A phenylalanine sits on the face of a beta sheet in the target, a membrane-bound lysozyme inhibitor of c-type lysozyme from an unclassified Synechococcus (the sequence may be one domain of it). A 76-residue minibinder covers this ring with a helix and pairs its last strand with the sheet's edge.

Target: MSYRCSGGEQLEATYYELRDRSLAFVRLRLPDGRQLTLPQIASASGARFSADRELTWWIKGNSGFLQQRDSEGEWRVTLKDCDSVV

Starting binder: GRRTFTFRRDEIRKRIARDDDDKRWRARIYRETGRRITRDELRDPAIFLIDPMVESGAESATLTLDDGREIVLERV

All structures and binding effects here come from computation, not experiment. Each round mutates the running best, initially the starting binder, and is compared with it.

## Round 1: The pairing strand

Binder Leu73 rests on target Tyr16, Glu17, Leu18 and Phe25, and binder Arg75 on target Thr14 and Tyr16. What does L73M+R75S do?

Prediction: Binding is essentially unchanged, though the pose shifts. Met73 keeps leucine's partners, while Ser75 reaches only Tyr16. Methionine seems a workable hydrophobic substitute.

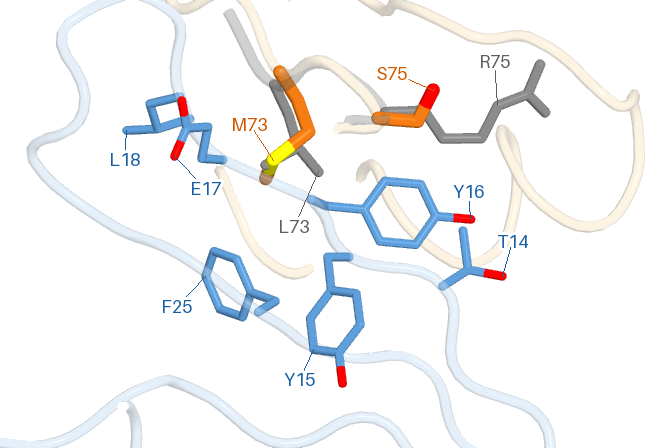
L73M+R75S near target Thr14, Tyr16, Leu18 and Phe25, with old side chains gray, new ones orange and target residues blue. Each close-up shows one of several predicted models, with close polar atoms joined by dashes; a bond that most other predictions lack is treated as absent in the text.

## Round 2: Along the helix

Binder Arg39 has no steady target contact, while Ala46 lies against target Phe25. How does R39N+A46E fare?

Prediction: Binding is reduced, and no reliable pose emerges. Pressing a charged glutamate against an aromatic face may be costly, but the two mutations cannot be separated.

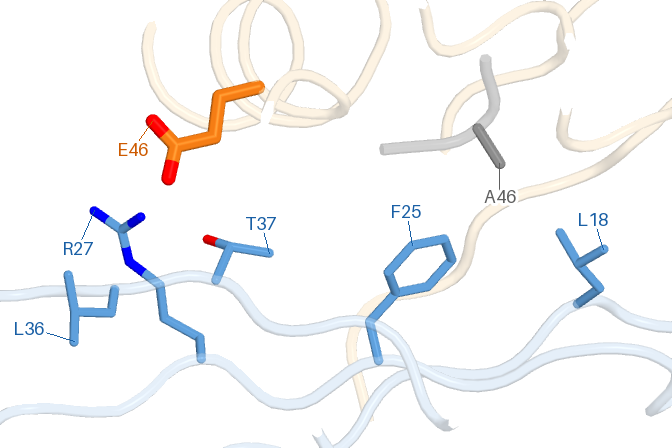
A46E, laid onto the earlier pose, near target Leu18, Phe25 and Thr37.

## Round 3: Position 43

Arg43, on the binder's helix, makes no lasting contact with the target. What follows from R43Q?

Prediction: Binding stays about the same. The pose shifts and binder Ala46 gains target Leu18, but Gln43 finds no partner, which probably explains the indifference.

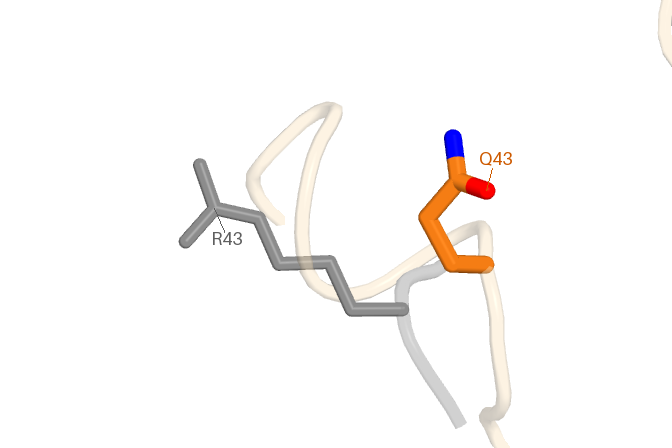
R43Q, with the old binder laid onto the new pose and no target residue close enough to draw.

## Round 4: Two helix positions

Binder Pro45 has no steady target contact, and Val54 only grazes target Tyr16. What happens with P45I+V54A?

Prediction: Binding is greatly improved, making this the running best. In a shifted pose, Ala54 meets target Arg27, while Ile45 has no steady partner. Binder Arg39 now hydrogen-bonds to the backbone of target Ser22 and joins binder Leu42 against target Leu23. Removing proline may regularize the helix, and alanine may let it settle closer; neither mutation can claim the credit alone.

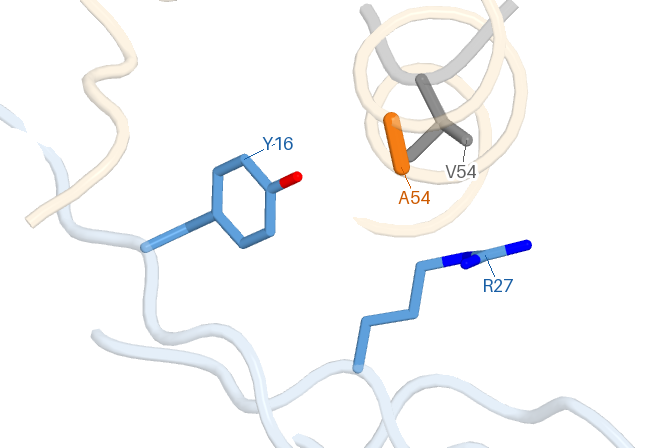
V54A beside target Tyr16 and Arg27.

## Round 5: An aromatic ring

In the new pose, binder Arg43 lies against target Phe25 and Pro39. What is the effect of R43F?

Prediction: Binding is reduced. Phe43 touches the same residues, so the contacts do not explain the loss. Arginine's flexible stem and water-friendly tip may suit this spot better than a rigid ring.

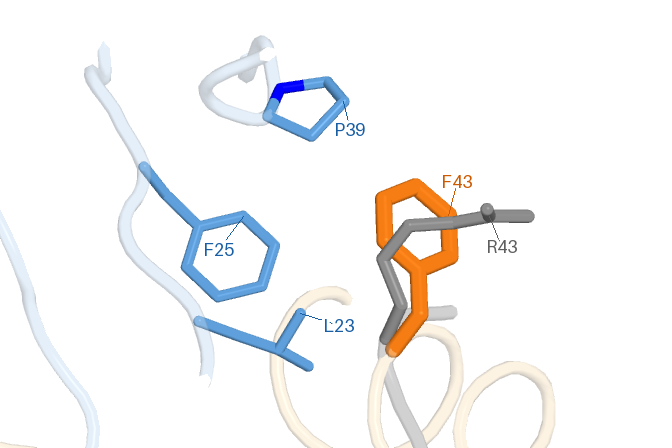
R43F near target Leu23, Phe25 and Pro39.

## Round 6: Position 54

Binder Ala54 sits against target Arg27. How does A54L compare?

Prediction: Binding is sharply reduced. Leu54 touches target Tyr16 as well as Arg27, but the pose moves: binder Arg39 loses target Ser22 and Leu23, and binder Arg43 leaves Phe25. The extra bulk probably displaces the helix, consistent with alanine's earlier showing against valine.

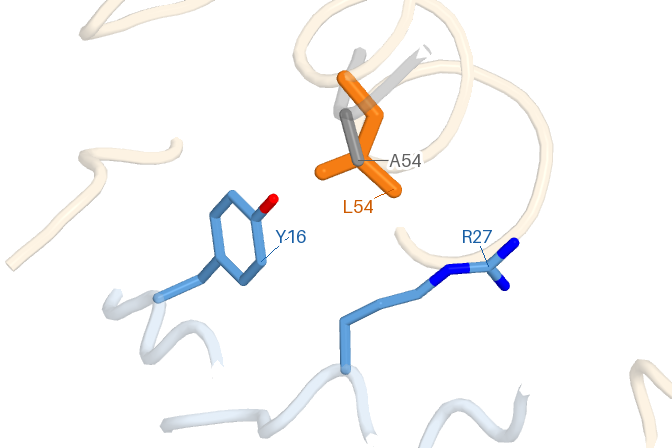
A54L beside target Tyr16 and Arg27.

## Round 7: Position 46

Binder Ala46 rests its methyl group on target Phe25. What does A46W bring?

Prediction: A large reduction in binding follows. Trp46 lands on target Thr37, binder Ile45 moves onto Phe25, and binder Arg39 and Leu42 lose their hold on the target's Ser22–Leu23 stretch. Tryptophan apparently cannot fit where alanine did.

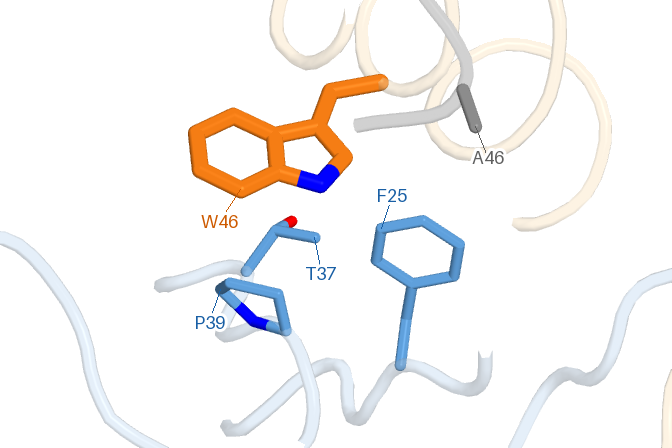
A46W near target Phe25, Thr37 and Pro39.

## Round 8: The second strand

Arg18, on the binder's second strand, has no steady contact with the target. Does R18V matter?

Prediction: Binding is improved, and this becomes the running best. Val18 has no target partner either, and binder Met53 loses target Tyr16, so contacts offer no explanation. Valine favors strands and may steady the binder's fold.

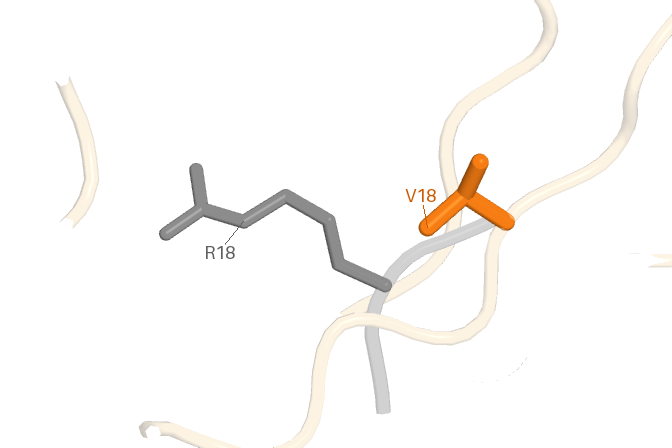
R18V, with the old binder laid onto the new pose and no target residue within drawing range.

## Round 9: Helix and tail

Binder Arg43 touches target Phe25 and Pro39. The terminal Val76 forms a backbone hydrogen bond with target Tyr15 and nestles against Tyr15, Tyr16 and Glu17. What comes of R43Q+V76L?

Prediction: Binding is strongly reduced. Leu76 keeps valine's contacts, but Gln43 has none, and in the shifted pose binder Arg39 loses target Ser22 and Leu23. R43Q is the likelier cause: tolerated in round 3, it now removes a side chain engaged with the target.

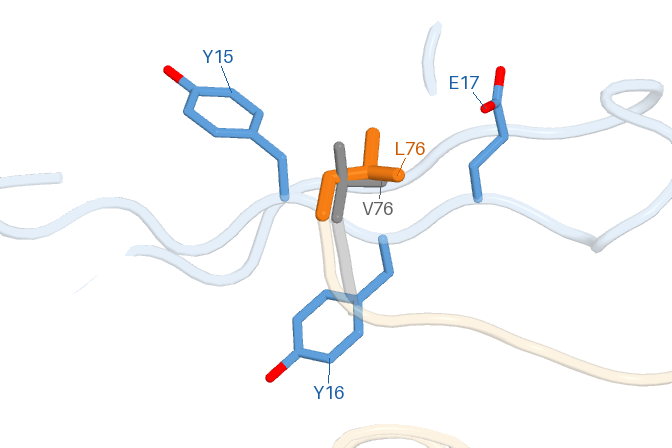
V76L alongside target Tyr15, Tyr16 and Glu17.

## Round 10: The last two residues

Binder Arg75 leans on target Thr14 and Tyr16, and Val76 on target Tyr15 through Glu17. Where does R75K+V76L lead?

Prediction: There is no clear change in binding. Both replacements retain the old contacts, including the backbone bond to Tyr15, probably because each preserves the original chemistry.

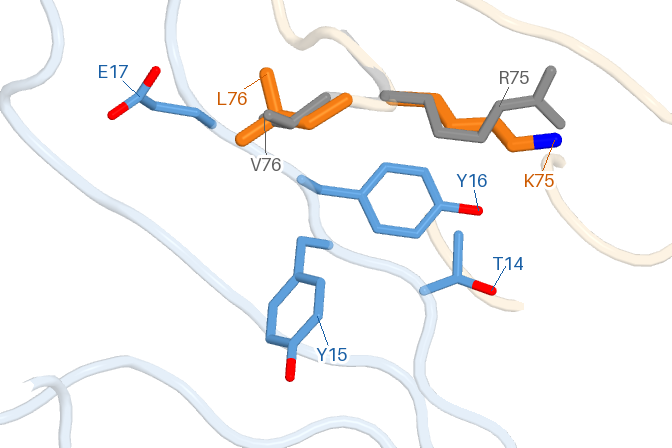
R75K+V76L alongside target Thr14, Tyr15, Tyr16 and Glu17.

## Round 11: Serine and lysine

Binder Ala46 contacts target Phe25, while Arg75 contacts target Thr14 and Tyr16. What does A46S+R75K do?

Prediction: Binding is much reduced. Lys75 keeps its partners, but Ser46 trades Phe25 for target Thr37 as the pose shifts, and binder Arg39 lets go of target Ser22 and Leu23. Since round 10 tolerated lysine, suspicion falls on serine, whose hydroxyl may suit the ring poorly.

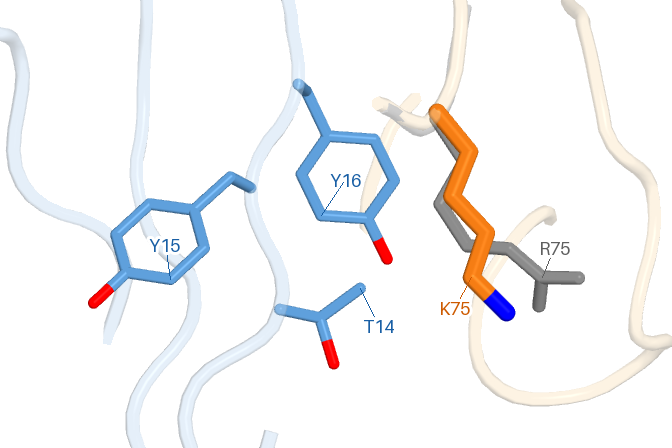
R75K near target Thr14, Tyr15 and Tyr16.

## Round 12: Loop and helix

Arg36, in a binder loop, has no steady target partner, whereas Ala46 has target Phe25. How does R36P+A46S turn out?

Prediction: Binding is heavily reduced. Pro36 makes no steady contact, and Ser46 merely brushes target Thr37. Binder Ile37 and Leu42 move onto Phe25, while binder Arg39 again comes loose. Proline may contribute, but the repeated pattern points to serine.

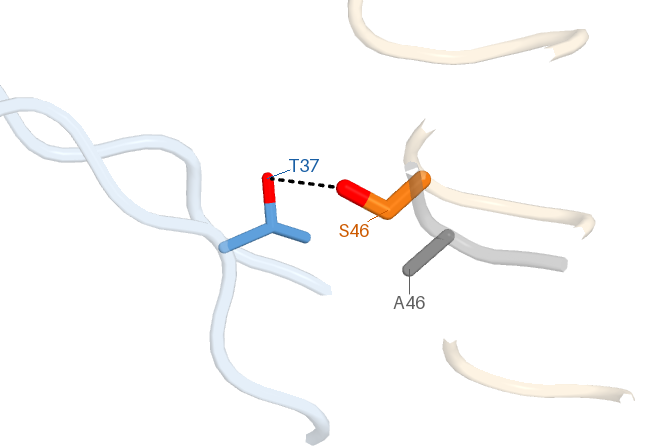
A46S near target Thr37, with the old binder laid onto the new pose.

## Round 13: Helix and strand

Binder Ile50 spans target Tyr16, Phe25, Arg27 and Thr37. Binder Glu74 pairs backbones with target Glu17, and both lies against target Arg19 and forms a salt bridge with it. What follows from I50T+E74D?

Prediction: The pair reduces binding. Thr50 hydrogen-bonds to Thr37 but loses Phe25 and Arg27, and binder Asp51 loses its own bond to Thr37. Asp74 keeps the backbone bond and salt bridge without the packing. Reduced nonpolar contact at either position could be responsible.

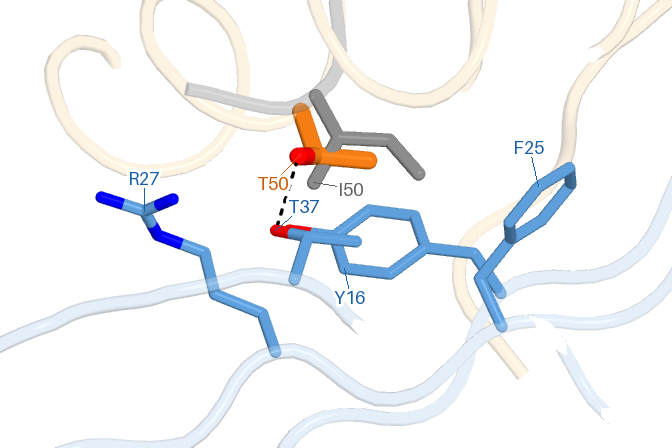
I50T among target Tyr16, Phe25, Arg27 and Thr37.

## Round 14: The terminal residue

Binder Val76 lies along target Tyr15, Tyr16 and Glu17. What does V76L do alone?

Prediction: Binding is effectively unchanged, as are the contacts. The chain's end seems to have room for leucine, which strengthens the case against R43Q in round 9.

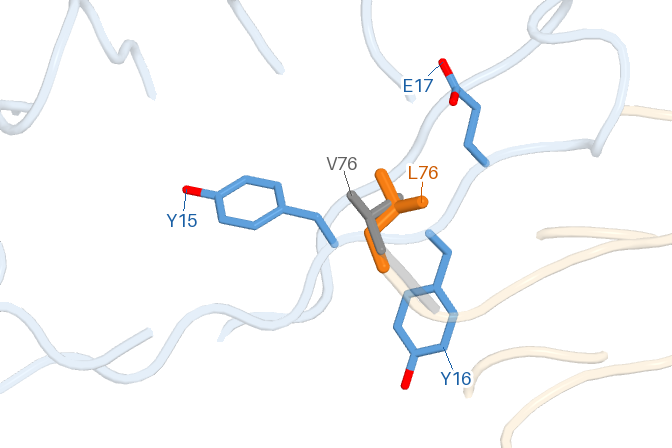
V76L next to target Tyr15, Tyr16 and Glu17.

## Round 15: Serine and methionine

Binder Arg43 covers target Phe25 and Pro39, and Ile50 covers target Tyr16, Phe25, Arg27 and Thr37. How does R43S+I50M fare?

Prediction: Binding is reduced by a wide margin. Met50 keeps isoleucine's partners, but Ser43 has none. The pose shifts, binder Arg39 loses its bond to target Ser22, and binder Ile47 leaves target Thr37 and Pro39. Serine is probably too short, though methionine may share the blame.

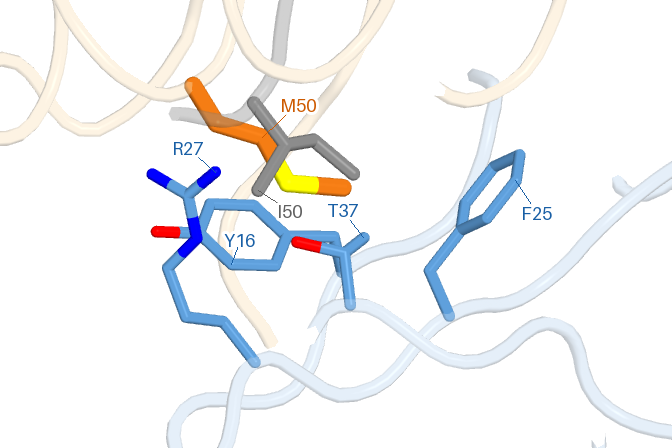
I50M among target Tyr16, Phe25, Arg27 and Thr37.

## Round 16: Valine and leucine

Binder Arg43 and Ile50 both touch target Phe25, with Ile50 also reaching target Arg27. What about R43V+I50L?

Prediction: This leaves binding reduced. Val43 contacts target Leu23 and Pro39 but misses Phe25, and Leu50 loses Arg27. Either mutation could be the cause; reach and shape seem to matter beyond hydrophobicity.

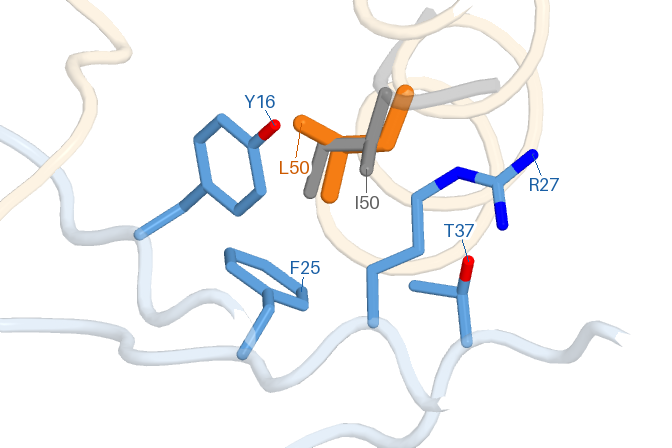
I50L near target Tyr16, Phe25, Arg27 and Thr37.

## Round 17: Strand charges

Binder Leu73 sits on target Leu18 and Phe25, while Glu74 bonds to the backbone of target Glu17 and forms a salt bridge with target Arg19. What is the result of L73R+E74Q?

Prediction: Binding is severely reduced, with no dependable pose. The pair puts a charge into a hydrophobic patch and removes the charge opposite Arg19, and either could plausibly undo the interface.

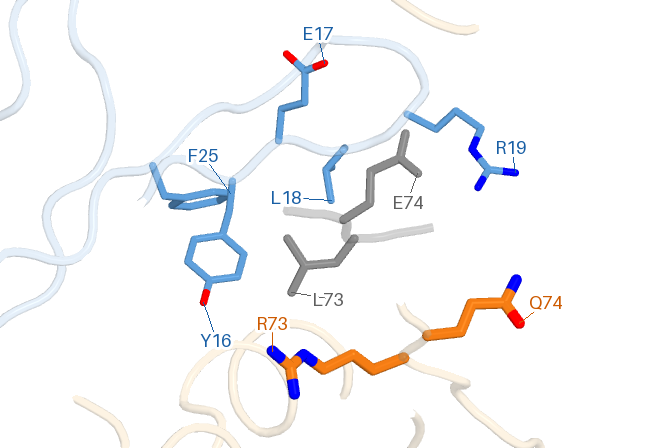
L73R+E74Q, laid onto the earlier pose, near target Glu17, Leu18, Arg19 and Phe25.

## What this target wants

The overall best comes from round 8. It carries R18V+P45I+V54A, and its predicted binding is greatly improved over the start, with a confidently modelled interface.

Final binder: GRRTFTFRRDEIRKRIAVDDDDKRWRARIYRETGRRITRDELRDIAIFLIDPMAESGAESATLTLDDGREIVLERV

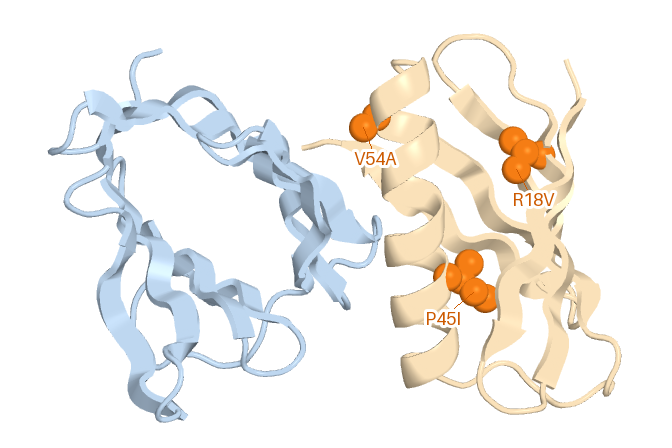
The final complex, with the target pale blue, the binder pale orange and side chains that differ from the start as orange spheres.

The predictions favor a helix seated closely over target Phe25. On the binder, that means small, nonpolar alanine at 46, alanine at 54 against target Arg27, and hydrophobic Ile47 and Ile50 between them. Long arginine suits position 43, reaching target Phe25 and Pro39. Binder Arg39 and Leu42 hold the target's Ser22–Leu23 stretch, while binder Asp51 bonds with target Arg27 and Thr37, though these positions were never tested alone.

On the binder's last strand, the predictions favor backbone pairing with target Tyr15, Glu17 and Arg19, a hydrophobic residue at 73 and glutamate at 74. Positions 75 and 76 tolerate conservative swaps. Away from the contacts, the favored design has strand-friendly valine at 18 and isoleucine in place of the helix proline at 45.

The modelled results argue against bulk at binder positions 46 and 54, polar groups at 46, shorter or aromatic side chains at 43, and charge at 73, although several of these warnings rest on paired mutations.